Engineer: A binder for this DUF1818 domain-containing protein faces strands where greasy and charged side chains lie side by side. How do you cover the first kind without burying the second unpaired?

The target is: MTYFASGDRWRLGYNPSAQVFCGLVGGDGWAIELTRAEIADFLRLSLQLAATMIDMAAELADQEKITCTLESELILVETSGYADRYGLYFQLQTGRKAEGSWSAVDVPELLGAIADLNQAMQSPQEKA

The starting minibinder is: MSKKVIIEINGKPIEVPADGLIIPLSKDMTVSVLPFPDNYVIIIRYRDSKGRPRVEVLEVKKQ

Folding the sequences together gives this model.
């Protein structure tokens, strides 16, 4: 399956037919090619962080800014801001050493696309 | 069979395969073309006249 979604300042793509770089993440004026393993880690870690931000909101009594970081051997992701309004940052931990970030206004739509793509990559059959 | 796109760089047309490889065009310039269902995304990385790293991202609709 091939996927592409974008908003004003974000883009997310996946084409399993590509030779090396089948994944794409990007923002306003930038984009980074990702291998299959890199985009798979990016999707998984971003969703884990989103779930962590929800859990942290349940533990916090007041509006506090928080920063949460997760990493694999390939990808580091970080959320920062308020639990219900936060930015997303990623960094390649491989030799290419690329990074990118999205502001809080873009993150909800981006996370929706991340969840959609992650689910599609894990499901061999179409979901209704 | 890889699809190809034509990109104009410095007034010269260059044919680049749309196959998800990063192609060096010079010591200071690379291009990649990633195909998606309705578009191509083209990423050009180079250094400008002052030596600063620059990136240009083009989304080209398929029609």
């Amino acid at each position: 399956m091939t996927y592409f979604a974008s908003g004003d300042r974000w883009r997310l793509g996946y084409n399993p037919s590509a030779q090396v770089f089948c994944g794409l993440v990007g923002g306003d004026g930038w984009a980074i090619e990702l291998t299959r393993a890199e985009i798979a880690d990016f999707l998984r870690l971003s969703l884990q962080l989103a779930a962590t931000m929800i859990d942290m909101a349940a533990e916090l009594a007041d509006q506090e800014k928080i920063t949460c970081t997760l990493e694999s051997e390939l990808i580091l992701v970080e959320t920062s801001g308020y639990a219900d309004r936060y930015g997303l940052y990623f960094q390649l931990q491989t030799g290419r050493k690329a990074e990118g970030s999205w502001s809080a206004v873009d993150v909800p739509e981006l996370l929706g696309a991340i969840a959609d793509l992650n689910q599609a990559m894990q499901s061999p059959q179409e979901k209704a | 069979m890889s699809k190809k796109v034509i990109i104009e760089i410095n007034g010269k047309p260059i044919e680049v395969p749309a196959d998800g490889l990063i192609i060096p065009l010079s010591k200071d310039m690379t291009v990649s073309v990633l195909p998606f269902p309705d578009n191509y995304v083209i990423i050009i990385r180079y250094r400008d006249s002052k030596g600063r790293p620059r990136v240009e991202v083009l989304e080209v609709k398929k029609q």

Analyst: Every structure and binding change here is a computed prediction, not an observation.

Engineer: On the binder, Leu34 rests on target Leu24 and Glu33, while Val55 grazes target Gly29 and Trp30. How do L34M and V55M look for binding?

Analyst: Promising: predicted binding improves, making this the running best. Met34 keeps the same partners, and Met55 settles against target Trp30 and Ala31. Its longer reach may help, though neither edit is isolated.

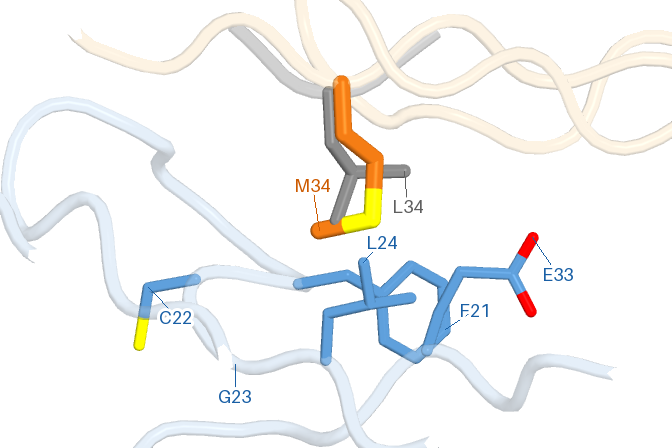
L34M beside target Leu24 and Glu33, with the old side chain gray, the new orange and target residues blue. The close-ups each come from a single predicted structure, whose polar contacts are dashed; only those that persist from model to model count as bonds in the text.

Engineer: Pro35's backbone hydrogen-bonds to target Asn15, Asn39 and Glu59 touch target Phe4, and Glu59 forms a salt bridge with target Arg11. With P35T, N39W and E59D, would binding suffer?

Analyst: Yes, severely, in the prediction, and no reliable pose emerges. Tryptophan may crowd the site, while aspartate may fall short of the arginine.

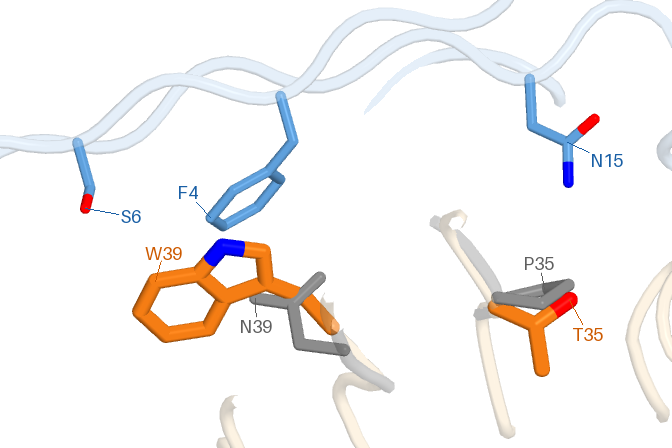
P35T and N39W near target Phe4 and Asn15.

Engineer: Phe36 nestles among target Phe4, Gly13, Tyr14, Asn15 and Leu24. Does F36Y, with P35Q and E59I, disrupt association?

Analyst: Yes, modelled association is badly disrupted. The binder shifts: Gln35 and Tyr36 lack steady contacts, and Ile59 meets target Thr52, Thr69 and Leu70. An awkward hydroxyl or the lost salt bridge could be responsible.

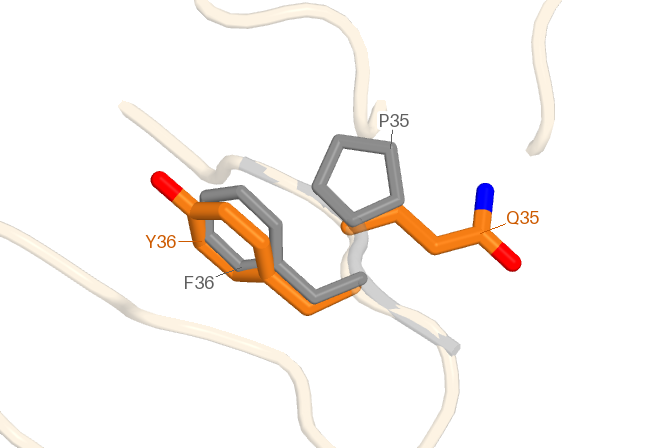
F36Y and P35Q, with the old binder overlaid on the variant's pose.

Engineer: Ile43 leans on target Ala31 and Glu33. How does I43V look alongside F36I?

Analyst: Poor; predicted binding deteriorates sharply, leaving the placement uncertain. Isoleucine probably cannot replace the ring's broad contact.

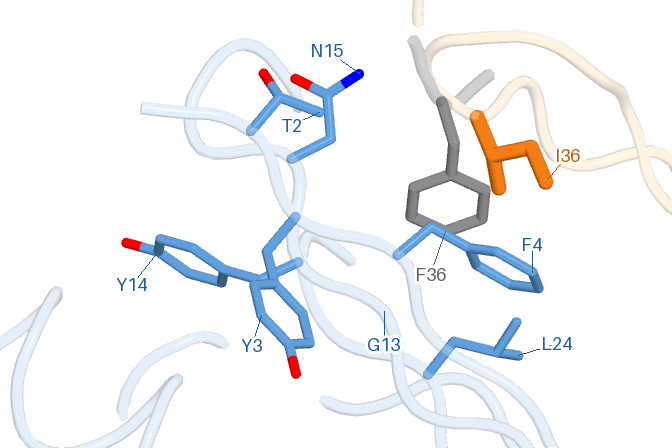
F36I near target Phe4 and Leu24, overlaid on the earlier pose.

Engineer: If N39I, I43F and E59K were made at those same contact points, would binding suffer?

Analyst: Yes, it is expected to suffer greatly, with no dependable pose. Lysine may repel target Arg11, and phenylalanine may be too bulky.

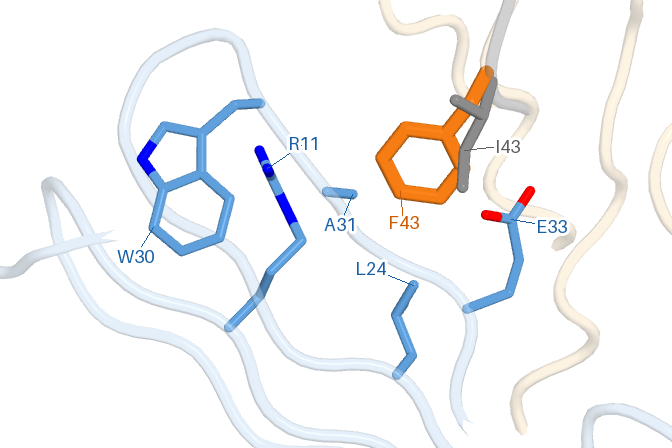
I43F near target Ala31 and Glu33, overlaid on the earlier pose.

Engineer: Binder loop residue Gly20 only brushes target Phe21. Does G20P with I43M disrupt association?

Analyst: Yes, computed association is much weaker. Yet Pro20 touches target Ala18, and Met43 adds target Leu24 to that position's partners. Binder Leu21 loses target Val20, and Met34 trades target Glu33 for Cys22. Proline may strain the loop, but the contacts leave the cause unclear.

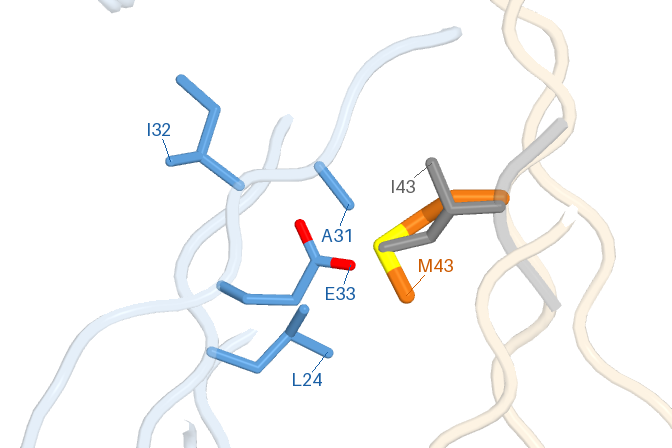
I43M beside target Leu24, Ala31 and Glu33.

Engineer: Arg45 pairs with target Glu33 and hydrogen-bonds to the backbone of target Ala31. How do R45K and I43M look?

Analyst: Poor; predicted binding falls steeply, and no pose is trustworthy. Lysine keeps the charge but may not bridge both partners as arginine's forked tip does. Met43 could also contribute.

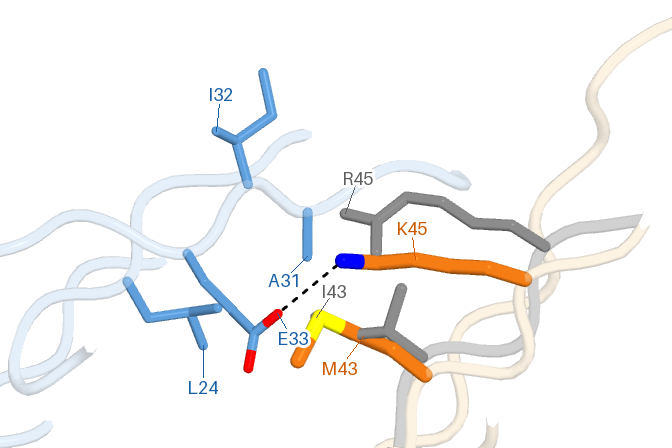
I43M and R45K near target Ala31 and Glu33.

Engineer: Ser32 hydrogen-bonds to target Glu33, and Met55 covers target Trp30. With S32K, M55N and E59Y, would binding suffer?

Analyst: Yes, heavily, in a prediction that cannot place the binder reliably. The edits plausibly sacrifice a hydrogen bond, greasy packing and a salt bridge together.

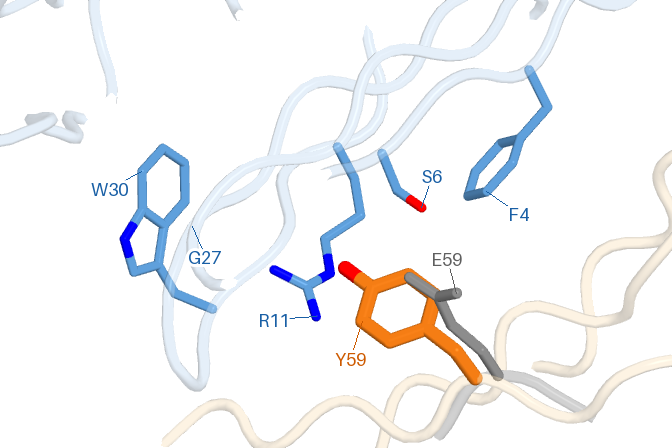
E59Y near target Phe4, Arg11 and Trp30.

Engineer: Val41 sits against target Phe4 and Leu24. Does V41F, with F36V and R45Y, disrupt association?

Analyst: Yes, modelled association is greatly impaired, with no convincing pose. A ring at binder position 41 probably cannot replace the one removed, and tyrosine lacks arginine's charge.

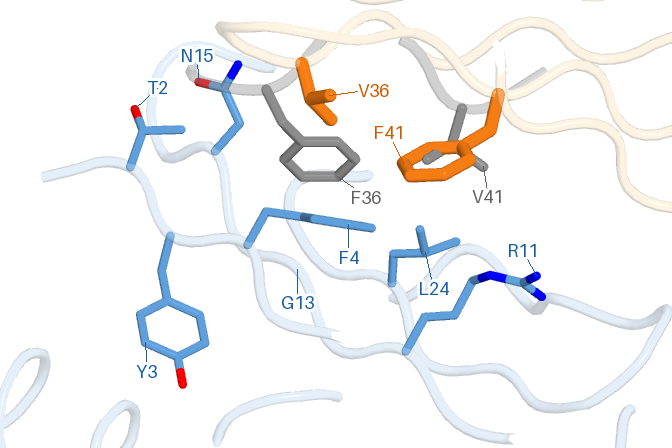
F36V and V41F near target Phe4 and Leu24, overlaid on the earlier pose.

Engineer: Leu21 touches target Val20. How does L21M look with I43V?

Analyst: Unremarkable, with predicted binding about unchanged, so the running best stays. Met21 adds target Gln19, while Val43 only skims its partners. Gains may offset losses, and F36I now seems the likelier cause of the earlier drop with I43V.

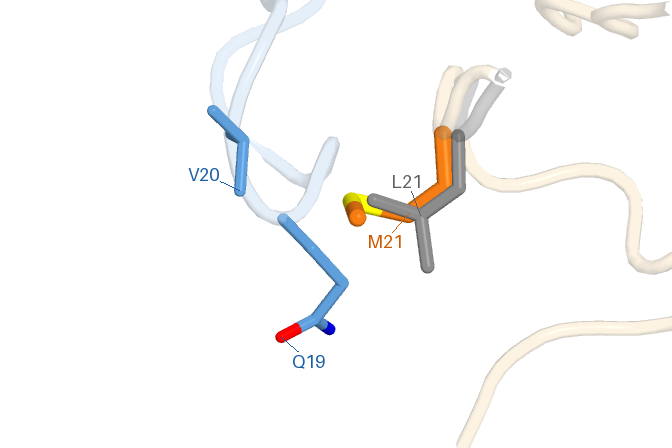
L21M beside target Gln19 and Val20.

Engineer: If L21H and R45M replaced that leucine and the salt-bridging arginine, would binding suffer?

Analyst: Yes, computed binding suffers greatly. Neither new residue holds a steady contact, and binder Ile22 and Ser32 both lose target Glu33. The arginine may steady this whole patch.

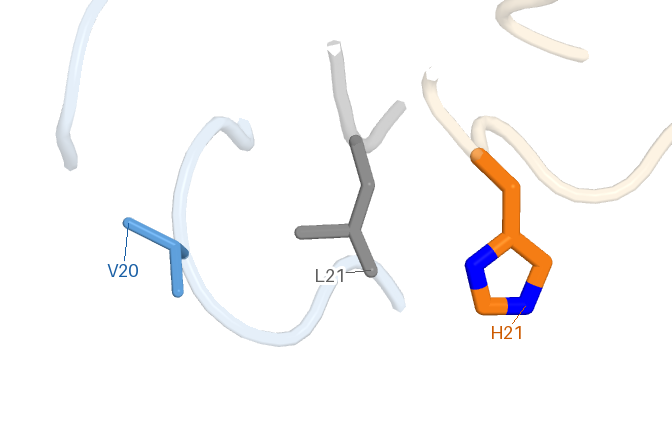
L21H near target Val20.

Engineer: Pro37 touches target Thr2, near Pro35's bond to target Asn15 and Asn39's contact with target Phe4. Do P35N, P37E and N39L disrupt association?

Analyst: No, predicted association is promoted, and this variant becomes the running best. Asn35 keeps the backbone bond, Glu37 scarcely reaches target Thr2, and binder Asp19 gains a hydrogen bond to target Gln19. Leu39 meets target Phe4, whose ring plausibly prefers a greasy neighbor, though the credit cannot be divided.

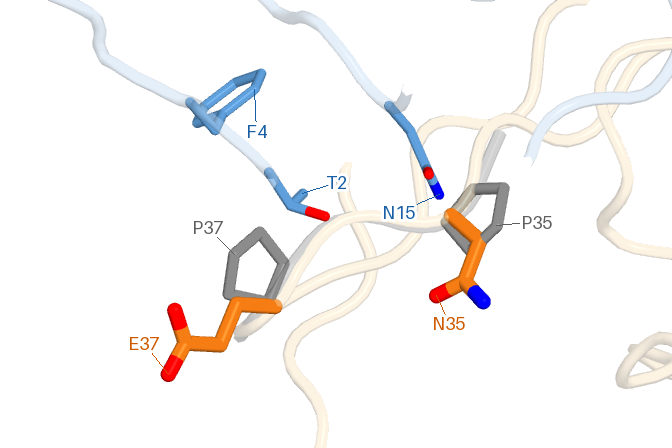
P35N and P37E near target Thr2, Phe4 and Asn15.

Engineer: Leu21 now touches target Gln19 and Val20, while binder Val41 keeps its packing and Glu59 its salt bridge. How do L21P, V41S and E59Y look?

Analyst: Poor; modelled binding deteriorates. Tyr59 lies against target Phe4 and Arg11 without the charge pairing, Pro21 and Ser41 make only glancing contacts, and Asp19 releases target Gln19. The tyrosine's packing apparently cannot repay those losses.

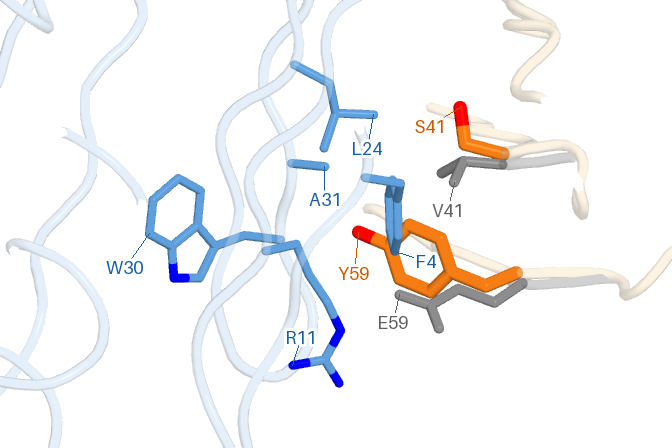
E59Y and V41S near target Phe4, Arg11 and Leu24.

Engineer: Ile7 has no steady target contact, and Gly20 shares a backbone hydrogen bond with target Phe21. If I7V and G20N were made with neighboring L21R, would binding suffer?

Analyst: No, it is predicted to improve, giving a new running best. Asn20 touches target Ala18 and hydrogen-bonds to the backbone of target Phe21, which Arg21 just grazes. Asp19 loses target Gln19, but Met34 regains target Glu33 and Glu37 reaches target Thr2. The loop may sit better, though no edit is isolated.

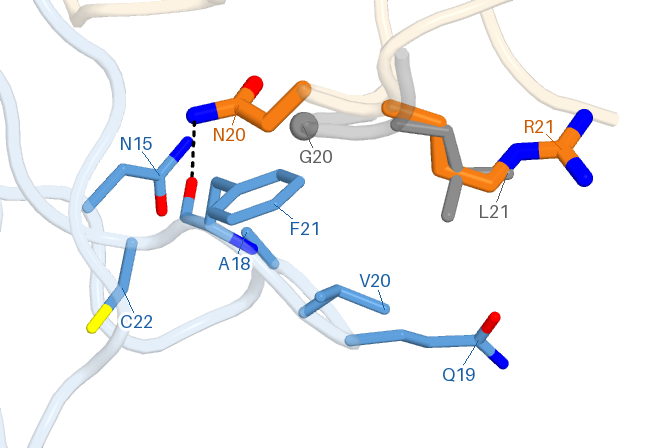
G20N and L21R near target Ala18, Gln19 and Phe21.

Engineer: Val5 also lacks steady target contact, while Ile43 still meets target Ala31 and Glu33. Do V5P and I43V disrupt association?

Analyst: Yes, computed association is badly disrupted. Val43 again only skims its partners, which was tolerated before, so the contacts explain little. Proline lacks a backbone hydrogen-bond donor and may destabilize the binder's first strand.

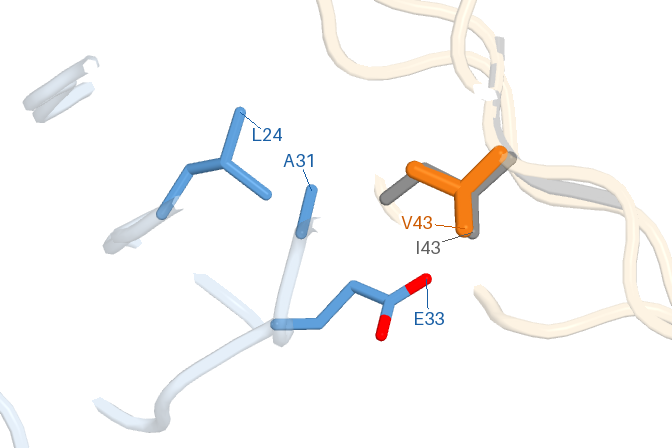
I43V beside target Leu24, Ala31 and Glu33.

Engineer: How do V41T, R45G and E59Y look, replacing the valine against target Phe4 and Leu24 and the partners of target Glu33 and Arg11?

Analyst: Poor; predicted binding deteriorates drastically, without a credible pose. Removing the salt bridges while making a greasy contact more polar probably costs too much.

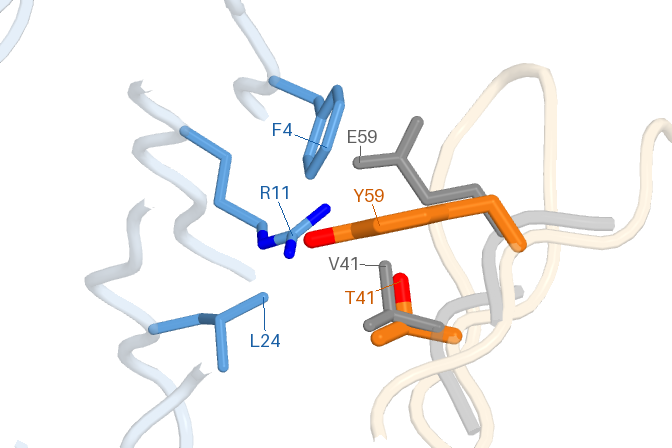
E59Y and V41T near target Phe4, Arg11 and Leu24, overlaid on the earlier pose.

Engineer: Which design is best overall?

Analyst: The one carrying I7V, G20N, L21R, L34M, P35N, P37E, N39L and V55M. Its predicted binding is far better than the start's, and its interface is confidently modelled.

Its sequence is: MSKKVIVEINGKPIEVPADNRIIPLSKDMTVSVMNFEDLYVIIIRYRDSKGRPRMEVLEVKKQ

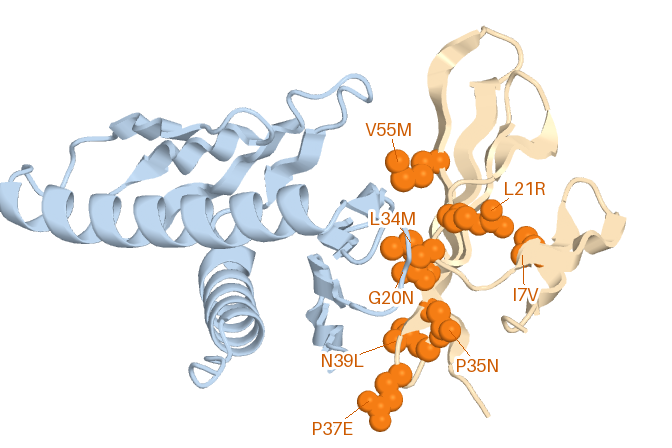
The final complex, with the target pale blue, the binder pale orange and changed side chains as orange spheres.

Engineer: What does this target want from a binder?

Analyst: The predictions favor a greasy center flanked by matched charges. Binder Phe36, Leu39 and compact Val41 cover target Phe4, with Met34 helping over target Leu24. Binder Met55 and Val57 cover target Trp30 and Ala31, and a branched aliphatic residue suits binder position 43.

Around them, Arg45 pairs with target Glu33 and Glu59 with target Arg11, while binder Ser32, Asn20 and the backbone of Asn35 supply hydrogen bonds. Since the edits come in groups, individual preferences remain inferences. Still, the predictions disfavor replacing binder Phe36, disturbing the salt bridges, making position 41 polar or bulky, and putting proline in the first strand or at positions 20 and 21.